# Fitting a minibinder to a sporulation protein

The binder covers a surface of its target, a sporulation protein, made up of strands, their adjoining loops, and a stretch where a helix runs into a loop. The binder has 94 residues and meets this surface with its second and third helices.

Target sequence: MFEESKEKAASALKLPKDVVLGEVLVSFLGRHSVVIENYRSIILYTDCSIKLQAKNCRVIIGGSRLMIEYYTNEEMKINGFIKSLEFE

Starting binder: MLERLKELLEEIKVLREEFKRAYEKYKGAGKETLERIFRFYGKASMDKLQEVFRIVREMGDEDSETERVVNEFIDNHNEVESVYDKLQLLIMAQ

Folding the sequences together gives this model.
Amino acid sequence: MFEESKEKAASALKLPKDVVLGEVLVSFLGRHSVVIENYRSIILYTDCSIKLQAKNCRVIIGGSRLMIEYYTNEEMKINGFIKSLEFE
Amino acid sequence: MLERLKELLEEIKVLREEFKRAYEKYKGAGKETLERIFRFYGKASMDKLQEVFRIVREMGDEDSETERVVNEFIDNHNEVESVYDKLQLLIMAQ
């Protein structure tokens, strides 16, 4: 009953990012992969620099041969040779 | 592959304008109608963005023209996301 109701609400309505986003979460798998959660949008995508808008900052992943492996409403995964993480 | 990216760019521009018109036409509609519109345009835009990233991965190397087209696509996708955020606020207000 509760579980079905929660699933139905989650699948039927995605709340606006401005209302529900928490702090950006950045999770590295060594230097070859990073998973990013709670981003609002992609600002710039190149093979050496990917810039994202988050709630209170911009996140810049720097490196070489950067590629977005997958992009969903909840997270994105970037693969490549990662050299830097910067906040603006 | 660049020609397909340019086709996707034109498609997202059309989708963007269609969604803006649908928002203005239906912003007074009931929750169920707004949710159907939201799902349609949100999914269409996300599917196209995923295809863009798939093509970029297949190309491997990017030149400056490809980067410009991809980033222009991303700008248009962000405009679509802006419209669905407004639609979500309307749904929440009901």

All structures and binding effects here are computed, not measured. Each mutant is made from, and compared with, the best design so far, called the baseline.

## 1. E67K

What is the predicted effect of E67K on binding? A decline. Binder Glu67, on helix 3, rests against target Thr46, near the like charge of target Asp47. Lysine should relieve that repulsion, yet the mutant has no reliable bound pose, so the contacts do not explain the loss.

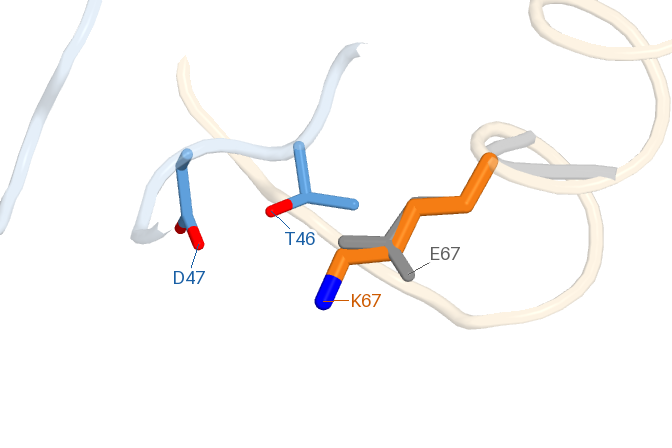
E67K overlaid on the baseline pose, with the old side chain gray, the new one orange, and target Thr46 and Asp47 blue. The close-ups each come from a single predicted structure, whose polar contacts are dashed; the text follows the consensus of the predictions, so the two can differ.

## 2. F53Y

Is F53Y a good or bad idea for binding? Bad: predicted binding drops. Binder Phe53, on helix 2, nestles among target Ile42, Tyr45, Ile68 and Tyr71. The mutant cannot be placed with confidence, perhaps because this hydrophobic patch accommodates a hydroxyl poorly.

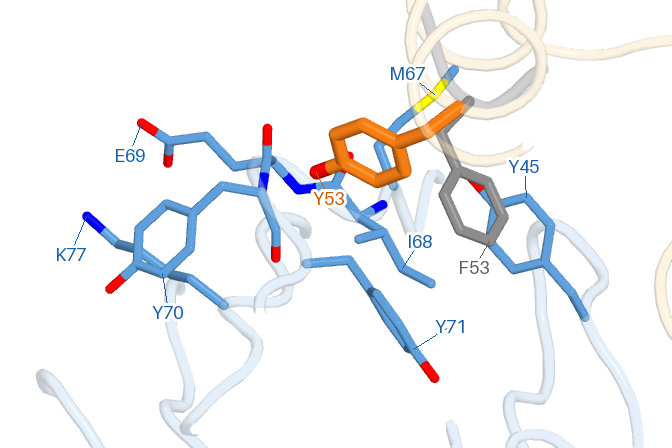
F53Y on the baseline pose, among target residues including Tyr45, Ile68 and Tyr71.

## 3. V70M

How does V70M change binding? It erodes it, by prediction. Binder Val70, on helix 3, leans on target Tyr45. With methionine the pose becomes uncertain, possibly because the longer side chain lacks room.

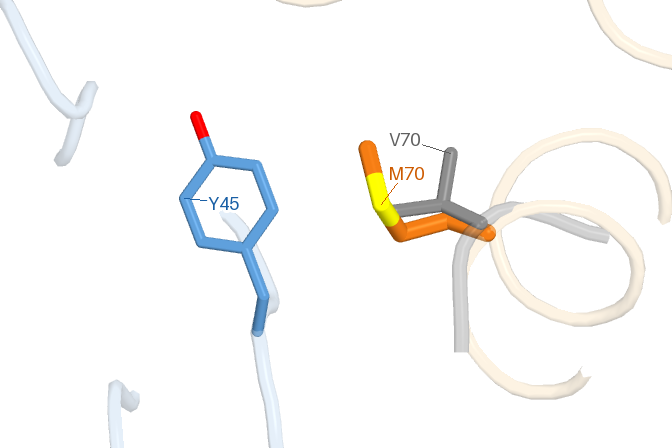
V70M on the baseline pose, beside target Tyr45.

## 4. L89F

Would L89F be a step forward or backward? In the prediction, it is more like standing still. Leucine and phenylalanine both lie against target Pro16 from the end of binder helix 3, so the ring seems to add little. The baseline keeps leucine.

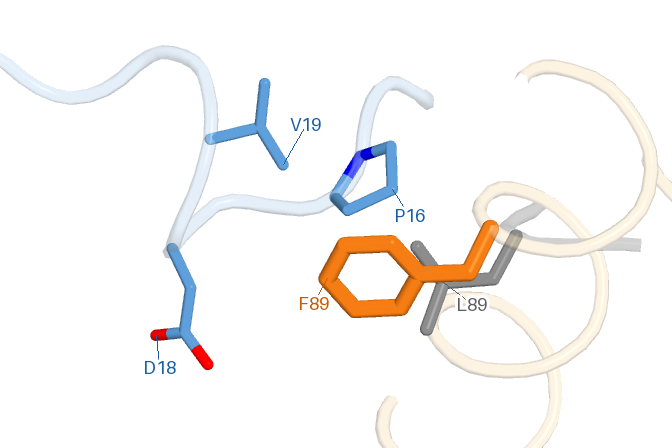
L89F with target Pro16, Asp18 and Val19.

## 5. R57S

Say the binder carries R57S: gain, loss or no real change? A predicted loss. Binder Arg57, on helix 2, lies along target Met67 and hydrogen-bonds to the backbone of target Glu69. Serine is probably too short for either job, and no dependable pose emerges.

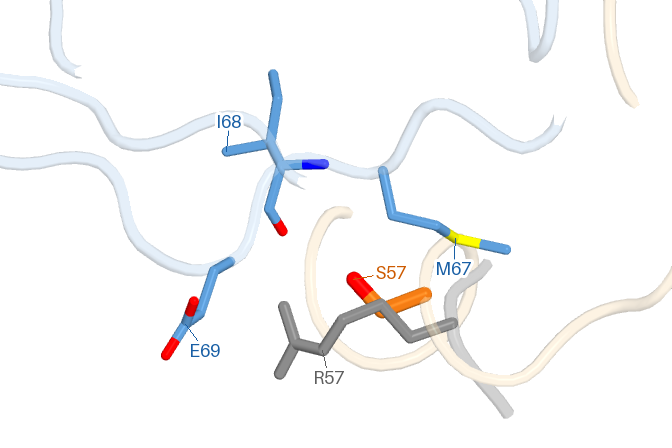
R57S on the baseline pose, near target Met67, Ile68 and Glu69.

## 6. L49K

Is L49K better than the baseline, worse or the same? Worse, as computed. Binder Leu49, on helix 2, sits against target Tyr71, whereas the mutant's placement is uncertain. A charged side chain is probably a poor substitute for hydrophobic packing here.

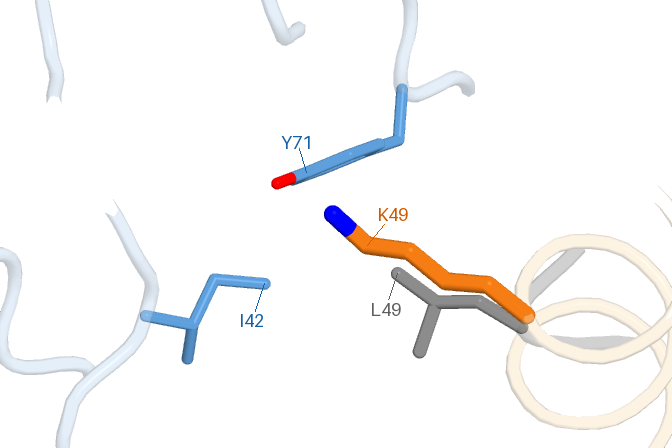
L49K on the baseline pose, with target Ile42 and Tyr71.

## 7. L49I

What is the predicted effect of L49I on binding? A large improvement, and this mutant becomes the baseline. Isoleucine keeps leucine's contact with target Tyr71. Binder Met46 now also reaches target Thr72 and Asn73, and binder Arg57 adds packing against target Glu69, while binder Gln88 stops packing against target Lys14. Branching closer to the backbone may seat helix 2 more snugly while keeping the site hydrophobic.

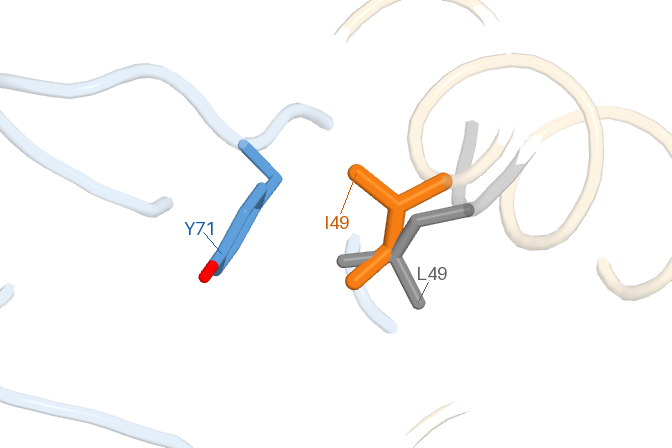
L49I beside target Tyr71.

## 8. N78Y

Is N78Y a good or bad idea for binding? Bad: predicted binding falls sharply. Binder Asn78, on helix 3, hydrogen-bonds to the strand backbone at target Ile42. The mutant finds no convincing pose, probably because a bulky ring cannot stand in for that small amide.

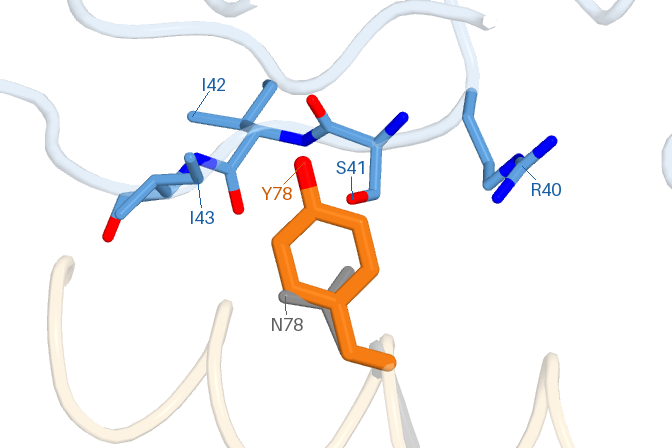
N78Y on the baseline pose, along target Arg40 to Ile43.

## 9. I74L

How does I74L change binding? It leaves predicted binding about as is, so isoleucine stays. On binder helix 3, Ile74 touches target Ile42 and Tyr45, whereas leucine reaches only Ile42. Binder Arg57 also loses a hydrogen bond to the backbone of target Ile68. Gains may offset this: binder Glu81 forms a salt bridge with target Lys17, and binder Phe38 and Gln88 settle against target Lys14.

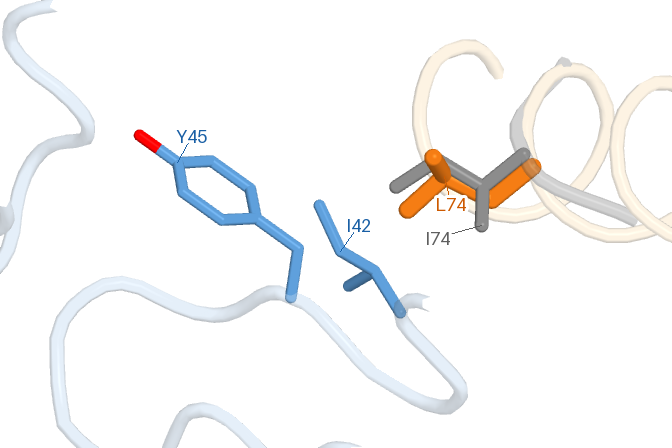
I74L with target Ile42 and Tyr45.

## 10. D61G

Would D61G be a step forward or backward? A predicted step forward, and the edit joins the baseline. Binder Asp61, in the loop between helices 2 and 3, has no lasting target contact, and glycine only grazes target Met67. Binder Val56 and Val70 lose contact with target Tyr45. These changes do not explain the gain, though glycine may let the loop turn more easily.

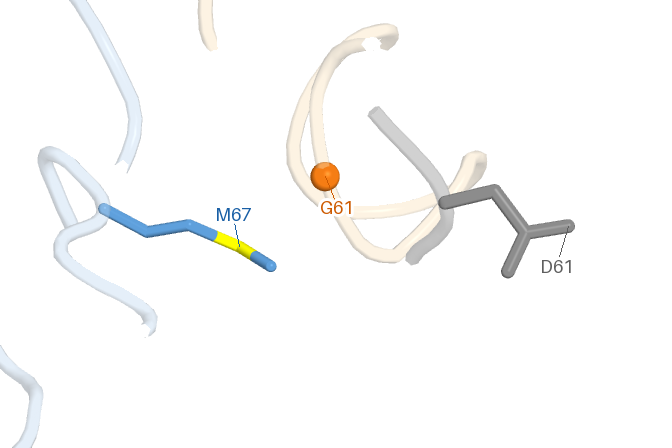
D61G near target Met67.

## 11. N71Y

Say the binder carries N71Y: gain, loss or no real change? A large predicted loss. Binder Asn71, on helix 3, hydrogen-bonds to the backbone of target Tyr45. The mutant cannot be reliably positioned, suggesting that tyrosine fails to replace this bond.

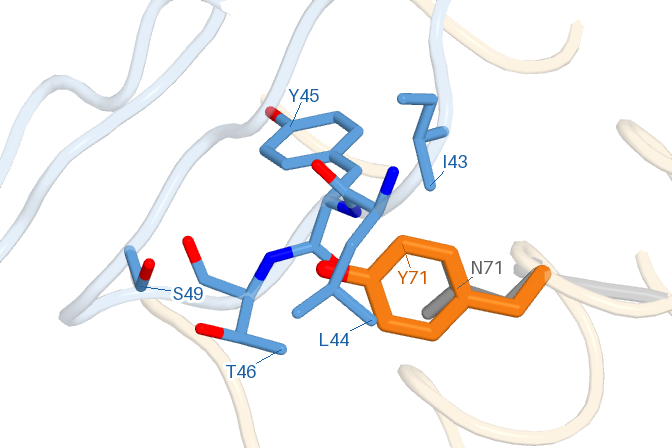
N71Y on the baseline pose, with target Ile43 to Thr46 and Ser49.

## 12. N71L

Is N71L better than the baseline, worse or the same? Far worse, as computed, again without a trustworthy pose. Leucine is close to asparagine in size, but its side chain cannot hydrogen-bond to target Tyr45. Together with N71Y, this points to the missing amide more than to bulk.

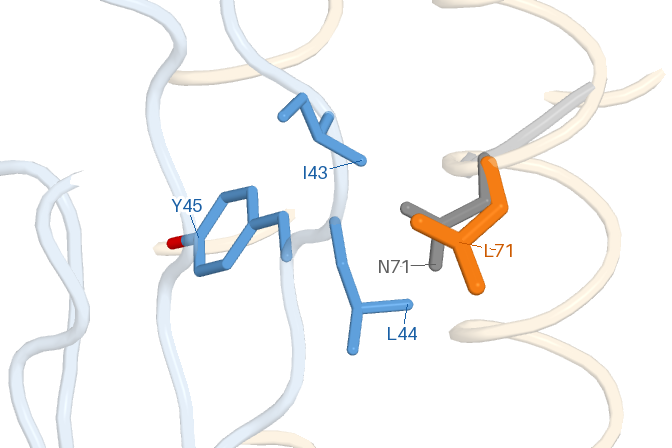
N71L on the baseline pose, with target Ile43, Leu44 and Tyr45.

## 13. Q50M

What is the predicted effect of Q50M on binding? A decline. Binder Gln50, on helix 2, hydrogen-bonds to the backbone of target Tyr71, while methionine merely brushes that residue. Similar length apparently cannot make up for losing the polar tip.

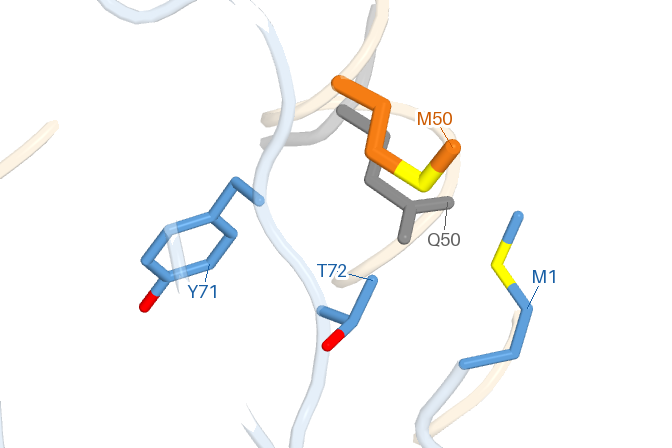
Q50M with target Met1, Tyr71 and Thr72.

## 14. E62M

Is E62M a good or bad idea for binding? Good: predicted affinity rises, and the edit is carried forward. In the binder's loop, Glu62 only skims target Tyr45, Thr46 and Asp47. Methionine packs against Tyr45 and Thr46, and binder Glu67 gains a hydrogen bond to the backbone of target Asp47. Added nonpolar contact and less negative charge near Asp47 may both help.

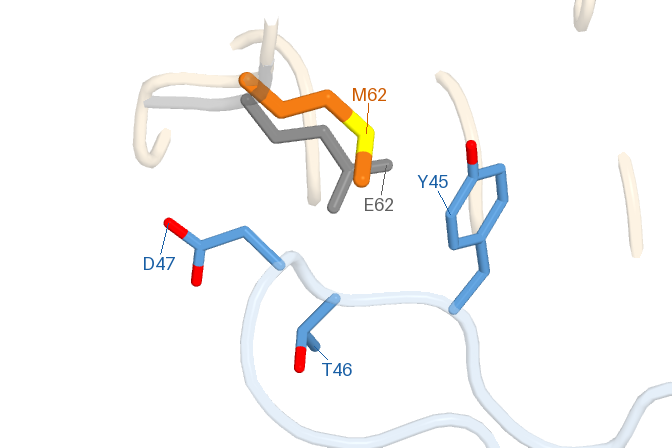
E62M with target Tyr45, Thr46 and Asp47.

## 15. E67M

How does E67M change binding? Predicted binding holds steady, so glutamate stays. Methionine keeps the contact with target Thr46 but sheds both the backbone hydrogen bond and the repulsion at target Asp47, changes that may cancel. Binder Asn71 adds packing against target Tyr45, and binder Gln88 gains a hydrogen bond to the backbone of target Leu15. A negative charge thus seems dispensable here, although lysine fares worse on the starting design.

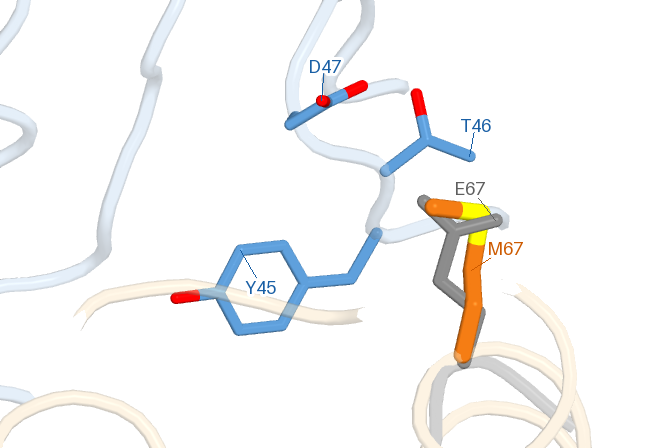
E67M with target Tyr45, Thr46 and Asp47.

## 16. I91F

Would I91F be a step forward or backward? Neither, by prediction, and the edit is set aside. Binder Ile91, late in helix 3, hardly reaches target Leu13, and phenylalanine makes no consistent contact. Binder Leu89 and Met92 pick up contact with target Val19, without evident benefit.

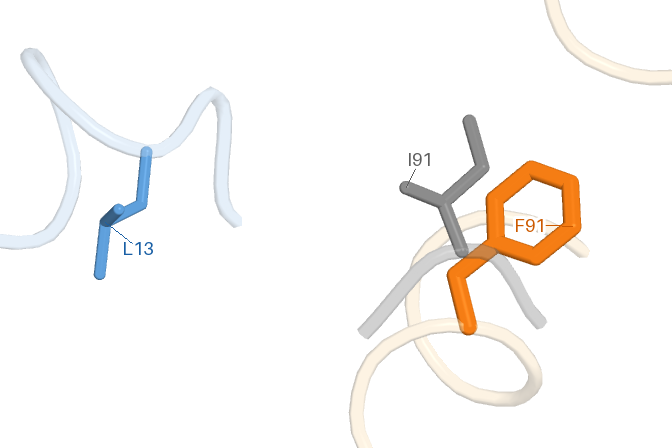
I91F near target Leu13.

## 17. L89I

Say the binder carries L89I: gain, loss or no real change? No real change is predicted, so leucine stays. Isoleucine meets target Pro16 more lightly than leucine does, while binder Phe38 and Gln88 gain packing against target Lys14. As with L89F, this position appears tolerant of different hydrophobic shapes.

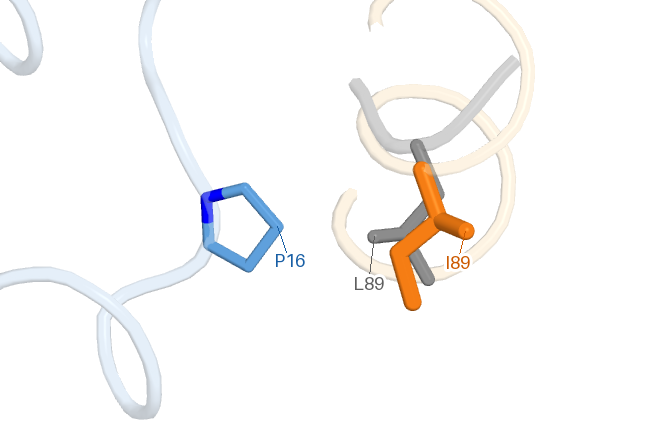
L89I beside target Pro16.

## What this target wants

The best design is L49I+D61G+E62M, predicted to bind far better than the starting binder, with a confidently modelled interface.

Final binder: MLERLKELLEEIKVLREEFKRAYEKYKGAGKETLERIFRFYGKASMDKIQEVFRIVREMGGMDSETERVVNEFIDNHNEVESVYDKLQLLIMAQ

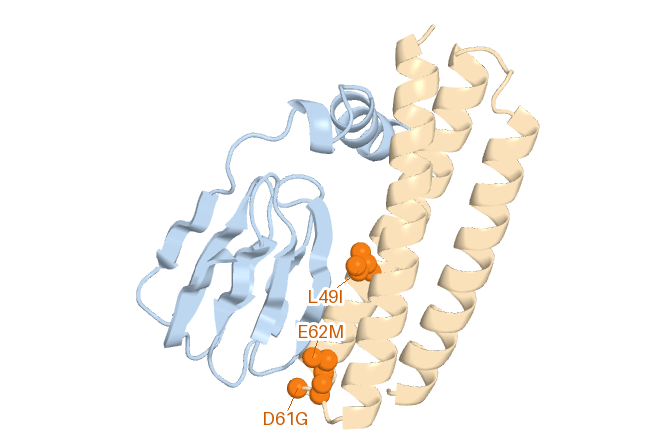
The final complex, with the target pale blue, the binder pale orange, and side chains that differ from the start as orange spheres.

The predictions favor a hydrophobic center on the target's strands: binder Phe53 among target Ile42, Tyr45, Ile68 and Tyr71, and binder Ile49 against target Tyr71. Binder position 74 accepts isoleucine or leucine. Around this center, they favor polar side chains that bond to the target's backbone: binder Gln50, Arg57, Asn71 and Asn78 reach target Tyr71, Glu69, Tyr45 and Ile42, respectively.

In the binder's loop, the predictions prefer glycine at 61 and methionine at 62 to the acidic originals. Near target Pro16 and Leu13, the hydrophobic swaps at binder positions 89 and 91 make little difference.

They disfavor lysine at binder position 49 or 67, tyrosine at 53 and methionine at 70. They also disfavor each tested replacement of binder Gln50, Arg57, Asn71 and Asn78, with the largest predicted losses at the asparagines.